# Editing a minibinder against a bacterial (2Fe-2S) ferredoxin domain

The starting design was an 80-residue helical minibinder that laid its first two helices, and the loop between them, against a bacterial (2Fe-2S) ferredoxin domain-containing protein.

Target sequence: MSVQFCIGGCCTRAGAREAYEALLDSLKEAGALGKVSVVPVDCVDMCSDAPVLRQLPDRKWARRVSPAWAARLGRDLAKDRRAR

Starting design: MSARARNFIRMLIKYPFFARIIVENMVANMSDREALEALREVRRLLRESRRRGFSRDQVRALNYALRVLARRVREIRRRQ

Folding the sequences together gives this model.
């Protein structure tokens, strides 16, 4: 499983750094930092919805990703990796 | 050079302010081969930094990546 996280200019202005950090911090706390791949990607032209991320192989973008939501995602992903 | 190592380098140069969080997760998900390739490339880019006109932030990002990658490679060599 990998997560694509937009860190382009408009996402960064909308708070992508904080959400990205929250996602990675939650993975780190759960011991899953090396088990879940979070790939930074360039601007995907969704500035009104920024920050955005998607979980491959699902191609649908989660929109307006907050740090709190990203932290919850990280915990959920870490549970999936440990259960496997 | 692998696609993951190439993308790592590209994003590090383009978004140096994200260096810590890019490096932490991406290096942790690299294979041993990818980490060795990335380390070699980071060292090369640092040697060429003046010629390439890298900013202070880009050089700082590359130096951070160098430290993390060097640690990862030391771990690889201990296993051999």
């Amino acid at each position: 499983m990998s997560v694509q996280f937009c860190i382009g200019g408009c996402c960064t202005r909308a708070g992508a750094r904080e959400a990205y950090e929250a996602l990675l911090d939650s993975l780190k706390e759960a011991g899953a930092l090396g088990k879940v791949s979070v790939v930074p990607v360039d601007c995907v032209d969704m500035c009104s919805d920024a920050p955005v991320l998607r979980q491959l192989p699902d191609r649908k973008w989660a929109r307006r990703v907050s740090p709190a939501w990203a932290a919850r995602l990280g915990r959920d992903l870490a549970k999936d990796r440990r259960a496997r | 050079m692998s696609a993951r190592a190439r993308n790592f380098i590209r994003m590090l140069i383009k978004y140096p302010f994200f260096a810590r969080i890019i490096v932490e997760n991406m290096v942790a998900n690299m294979s041993d081969r990818e980490a060795l390739e990335a380390l070699r490339e980071v060292r090369r880019l640092l040697r060429e930094s003046r010629r390439r006109g890298f900013s202070r932030d880009q050089v700082r990002a590359l130096n951070y990546a160098l430290r993390v990658l060097a640690r990862r490679v030391r771990e690889i060599r201990r296993r051999q």

On helix 1, the binder's Arg10 and Lys14 formed salt bridges with target Asp42, which also hydrogen-bonded to Tyr15 in the binder's loop. Binder Met11, Ile22 and Met26 gathered around target Pro40. Along helix 2, binder Phe18 and Ile21 leaned on the target helix bearing Tyr20, while Asn25 and Asn29 hydrogen-bonded to the backbone of a target loop and strand.

All structures, and all verdicts on whether binding rose, fell or held, came from computation rather than measurement.

## Around the target's Leu33–Pro40 loop and strand

A28I, on helix 2, was predicted to be severely damaging relative to the starting design. Binder Ala28 had only grazed target Leu33 and Gly34, and with isoleucine no reliable bound arrangement emerged. There may have been too little room for a branched side chain.

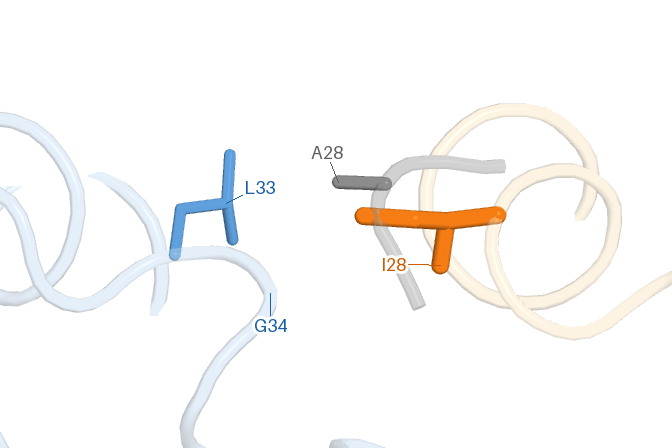
A28I beside target Leu33 and Gly34, with the old side chain in gray, the new one in orange and target residues in blue. Here and below, any dashes link polar atoms that lie close in one sampled model; the text follows the consensus of the predictions, so the two can differ.

A28N was also expected to hurt greatly, and this mutant could not be placed with confidence either. Since a polar and a nonpolar replacement both failed, size seemed a likelier cause than polarity, although alanine also favors helices more than either does. The starting design remained the current lead.

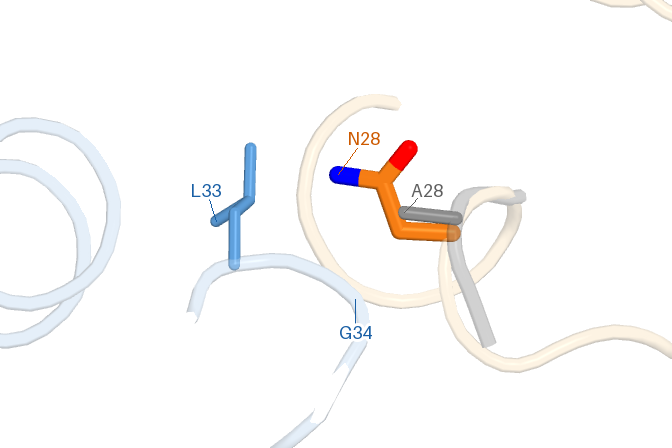
A28N laid onto the earlier design's pose, near target Leu33 and Gly34.

N7H, on helix 1, was predicted to stabilize the complex. Binder Asn7 had merely brushed target Val39 and Pro40, whereas histidine hydrogen-bonded to the Pro40 backbone, probably thanks to its longer reach. That apparently outweighed binder Met11 losing its packing against target Ile7 and Val41. This mutant became the current lead.

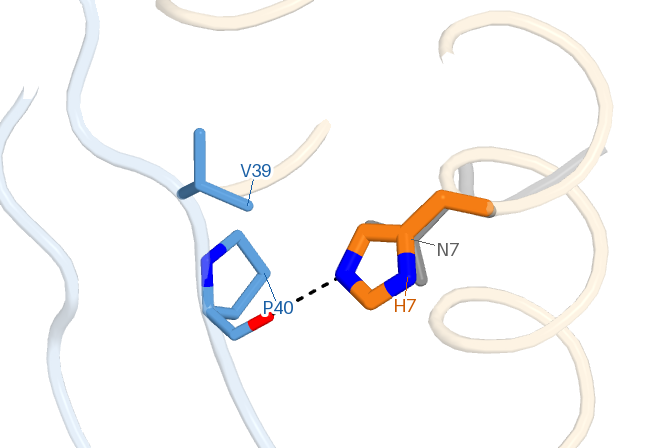
N7H with target Val39 and Pro40.

F8Y, next along the helix, was predicted to destabilize the complex. Binder Phe8 had made no lasting target contact, and tyrosine both hydrogen-bonded to the target's Val38 backbone and rested against Pro40. Binder Met11 gained packing too. However, binder Arg10 lost its salt bridge to target Asp42, Lys14 lost its packing there, and Phe17 lost its backbone hydrogen bond to target Arg17. The local gains may have cost more elsewhere, and Phe8 stayed.

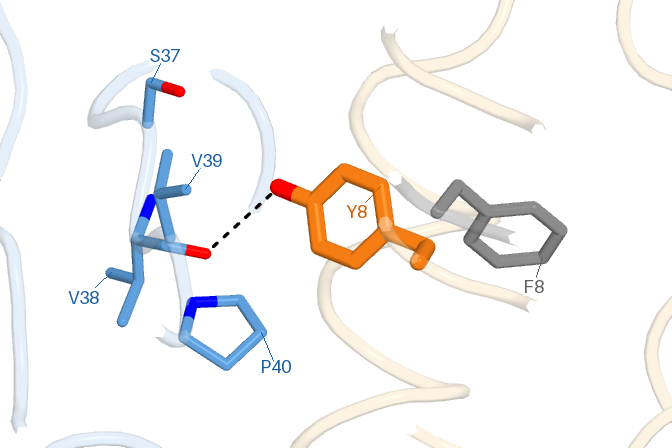
F8Y with target Ser37, Val38, Val39 and Pro40.

M11R, also on helix 1, was predicted to be highly damaging. Binder Met11 had rested on target Pro40, and the mutant had no dependable binding geometry. Burying a charge in this nonpolar cluster was probably costly.

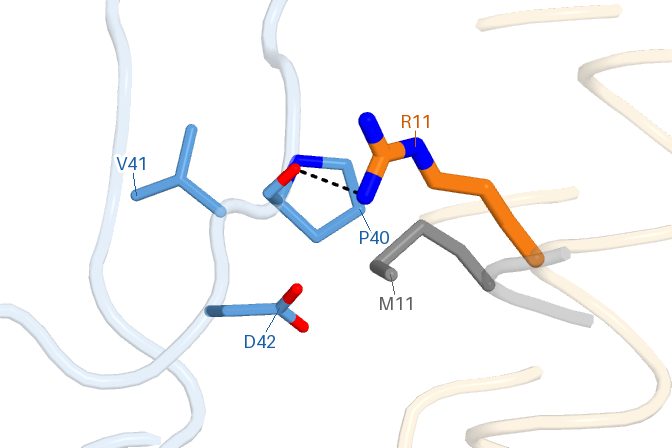
M11R with target Pro40, Val41 and Asp42.

On helix 2, N29E was expected to hurt badly. Binder Asn29 had hydrogen-bonded to the backbone of target Leu33 and Val36 while touching Gly34 and Ser37. With glutamate, which is longer, charged and unable to donate a side-chain hydrogen bond, the binder's placement became uncertain.

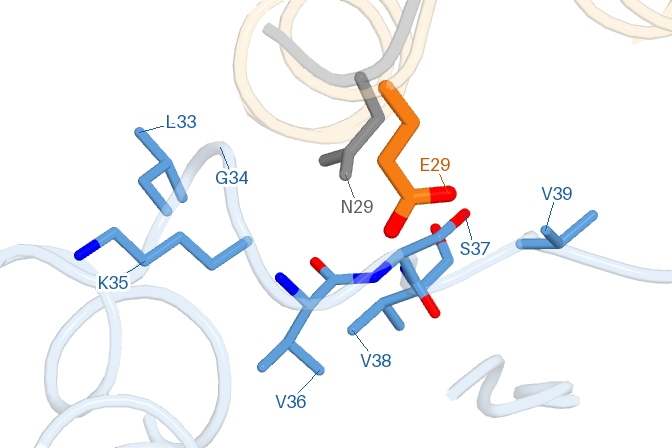
N29E laid onto the earlier design's pose, beside target Leu33 through Val39.

## The face of helix 2

I21A was predicted to be tolerated, leaving the current lead in place. Binder Ile21 had lain across target Tyr20, Glu21 and Leu24, while alanine reached only Tyr20. The extra packing apparently added little, or alanine's preference for helices offset its loss.

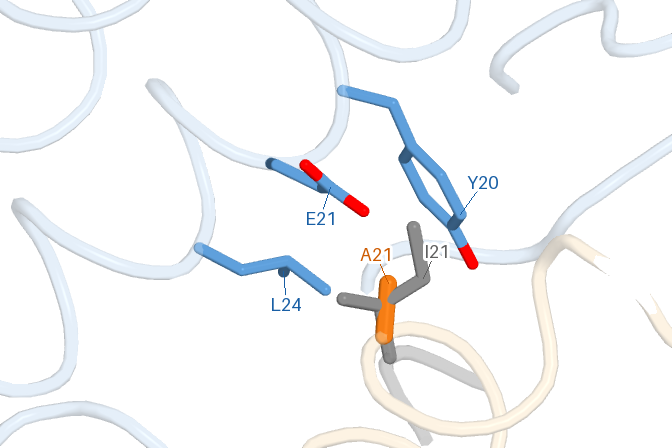
I21A with target Tyr20, Glu21 and Leu24.

N29D was predicted to destabilize the complex sharply, and no trustworthy bound model resulted. Aspartate is nearly the size of asparagine, so length alone could not explain both failures at this position. Both acids replace the amide's hydrogen-bond donor with a negative charge, probably a poor match for the backbone carbonyls of target Leu33 and Val36.

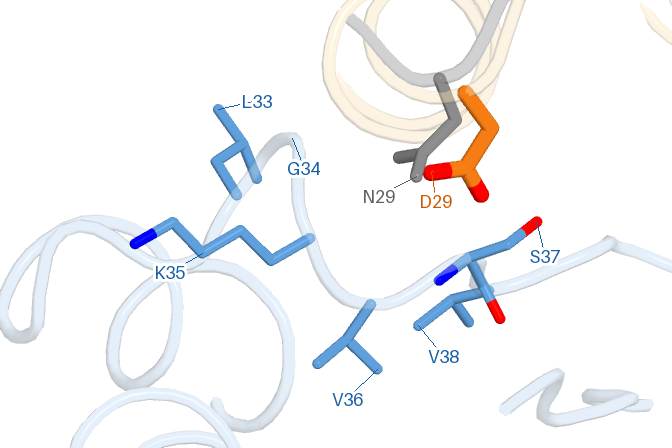
N29D laid onto the earlier design's pose, beside target Leu33 through Val38.

N25G was expected to hurt. Binder Asn25 had pressed against target Leu24 and Val38 and hydrogen-bonded to the backbone of Leu33, Val36 and Val38. Glycine kept only a faint touch on Leu24 and Val38, and may also have loosened the helix. New packing of binder Ile21 against target Arg17 did not appear to compensate.

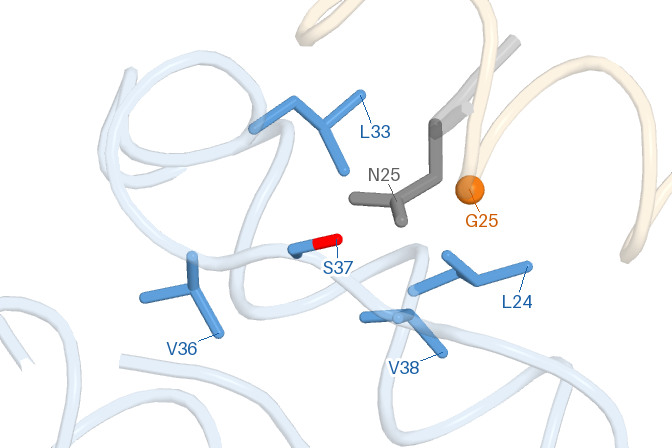
N25G with target Leu24, Leu33, Val36, Ser37 and Val38.

## The target's Asp42 patch and the binder's helix 3

K14E, on helix 1, was predicted to be damaging. Binder Lys14 had lain against target Asp42 and formed a salt bridge with it. Glutamate put a like charge there, presumably turning attraction into repulsion.

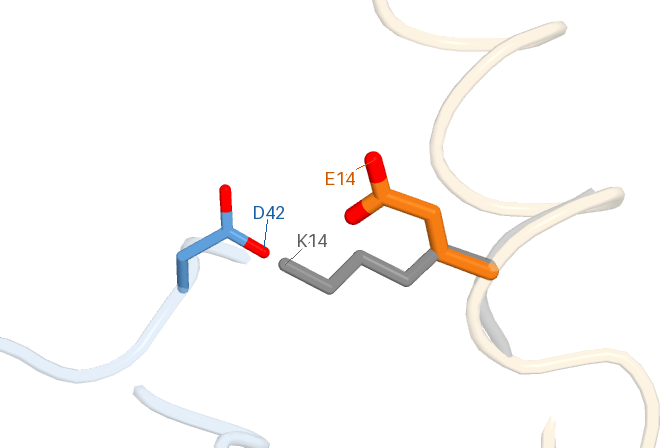
K14E with target Asp42.

R40E, on helix 3, was predicted to be neutral and was not carried forward. Neither side chain made a persistent target contact, which probably explains why this charge reversal mattered so much less than the one at binder position 14.

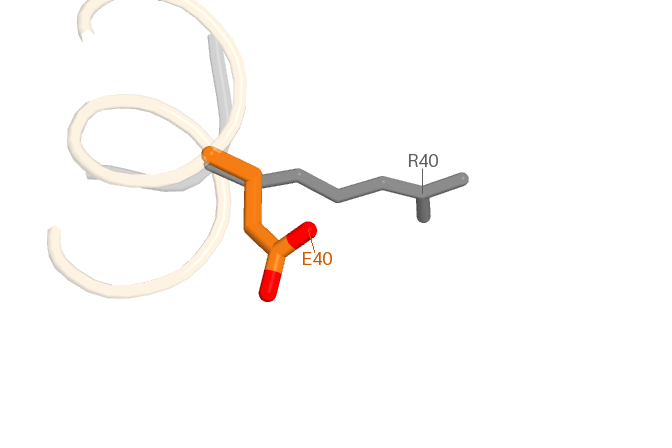
R40E, with no target residue near enough to draw.

Back on helix 1, M11I was predicted to destabilize the complex. Isoleucine met target Pro40 as methionine had, and binder Glu24 even gained a salt bridge with target Lys28, so the contacts did not explain the result. Given the arginine mutant as well, the site may prefer a side chain that is both nonpolar and flexible.

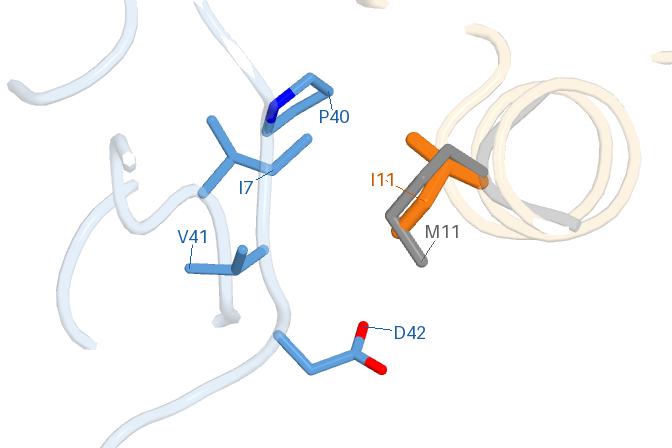
M11I with target Ile7, Pro40, Val41 and Asp42.

In the binder's loop, Y15W was expected to hurt severely. Tyr15 had nestled against target Ile7 and Gly8 and hydrogen-bonded to Asp42, whereas the mutant found no convincing placement. Tryptophan is bulkier and lacks the hydroxyl, and either difference could have been responsible. The current lead still carried only N7H.

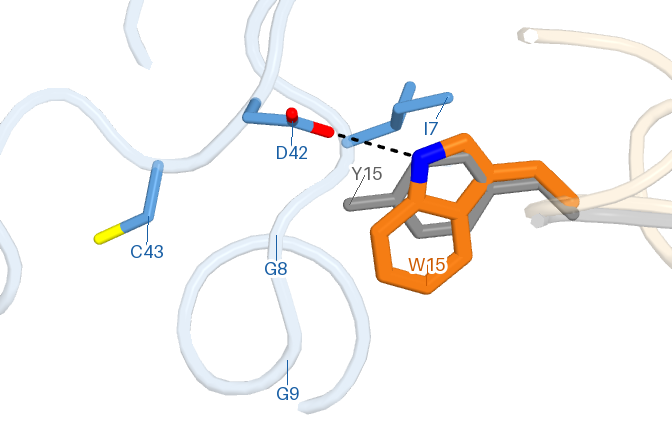
Y15W with target Ile7, Gly8, Gly9, Asp42 and Cys43.

## Around the target's Arg17, Tyr20 and Pro40

F18Y, on helix 2, was predicted to be advantageous. The binder's ring kept its packing against target Ile7, Arg17 and Tyr20. Its contact with target Thr12 became a hydrogen bond, and it also bonded to the Arg17 backbone. The added hydroxyl seemed to find polar partners without dislodging the ring. The current lead became N7H+F18Y.

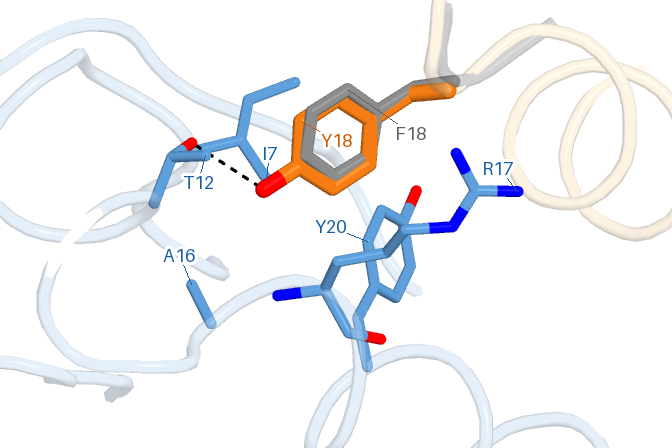
F18Y with target Ile7, Thr12, Ala16, Arg17 and Tyr20.

F8Y, tried on this new background, was again predicted to be damaging. Tyrosine reached the target's Val38 backbone and Pro40 as before, and binder Met11 again gained packing. This time the losses fell on helix 2: binder Ile21 left target Leu24, Ile22 left target Pro40, and Asn25 lost its bond to the target's Leu33 backbone. In both backgrounds, accommodating Tyr8 appeared to disturb contacts elsewhere.

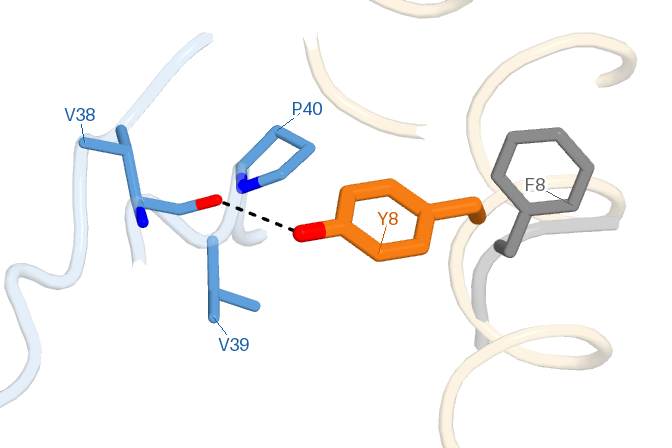
F8Y with target Val38, Val39 and Pro40.

F17R, early in helix 2, was predicted to be tolerated but was not adopted. The binder's new arginine kept the backbone hydrogen bond to target Arg17 and lost phenylalanine's packing against it, while binder Ile21 picked up packing there. The ring thus seemed dispensable.

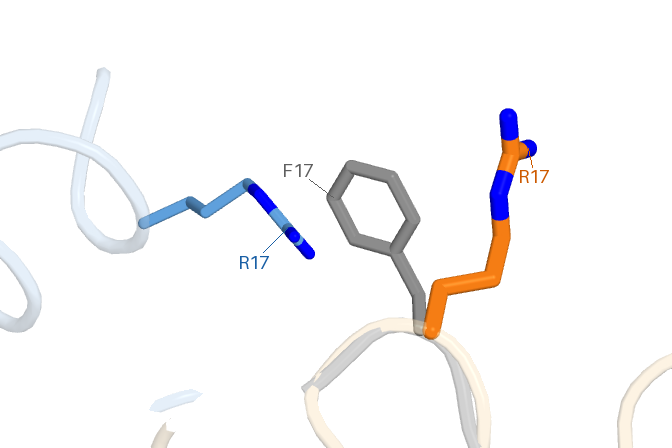
The binder's F17R edit with target Arg17.

I22M, in the middle of helix 2, was expected to help. Binder Ile22 had packed against target Pro40, and the longer, more flexible methionine spanned both Pro40 and Tyr20. Nearby, binder Ile21 traded target Leu24 for Arg17, binder Asn25 shifted its packing from target Val38 to Leu33, and binder Arg20 lost its salt bridge with target Glu21. Better filling of the nonpolar space plausibly outweighed that loss, and the edit was kept.

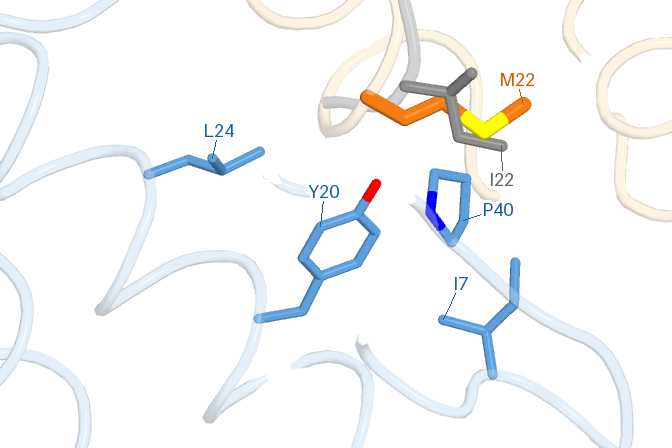
I22M with target Ile7, Tyr20, Leu24 and Pro40.

## The interface as a whole

The best design was N7H+F18Y+I22M, predicted to form a far more stable complex than the starting design.

Final design: MSARARHFIRMLIKYPFYARIMVENMVANMSDREALEALREVRRLLRESRRRGFSRDQVRALNYALRVLARRVREIRRRQ

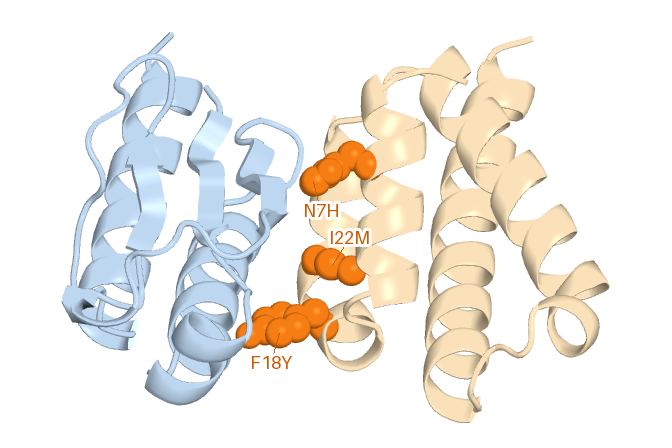
The final complex, with the target in pale blue, the binder in pale orange and the side chains changed by N7H+F18Y+I22M as orange spheres.

The predictions favored a binder that covered target Pro40 and Tyr20 with flexible nonpolar side chains. Methionine did better than isoleucine at binder positions 11 and 22, and the unedited Met26 completed the cluster. Around it, they favored hydrogen bonds to the target backbone from binder His7, Asn25 and Asn29, and tyrosines at 15 and 18 that combined ring packing with bonds to target Asp42 and Thr12, respectively. Positive charge suited the Asp42 patch, supplied by binder Lys14 and the unedited Arg10. Binder positions 17, 21 and 40 each accepted the one replacement tried.

The predictions argued against enlarging binder Ala28, placing acids at 14 or 29, stripping Asn25 to glycine, putting charge or branching at 11, and using tryptophan at 15. They also disfavored tyrosine at 8, whose new contacts came with losses elsewhere in the interface.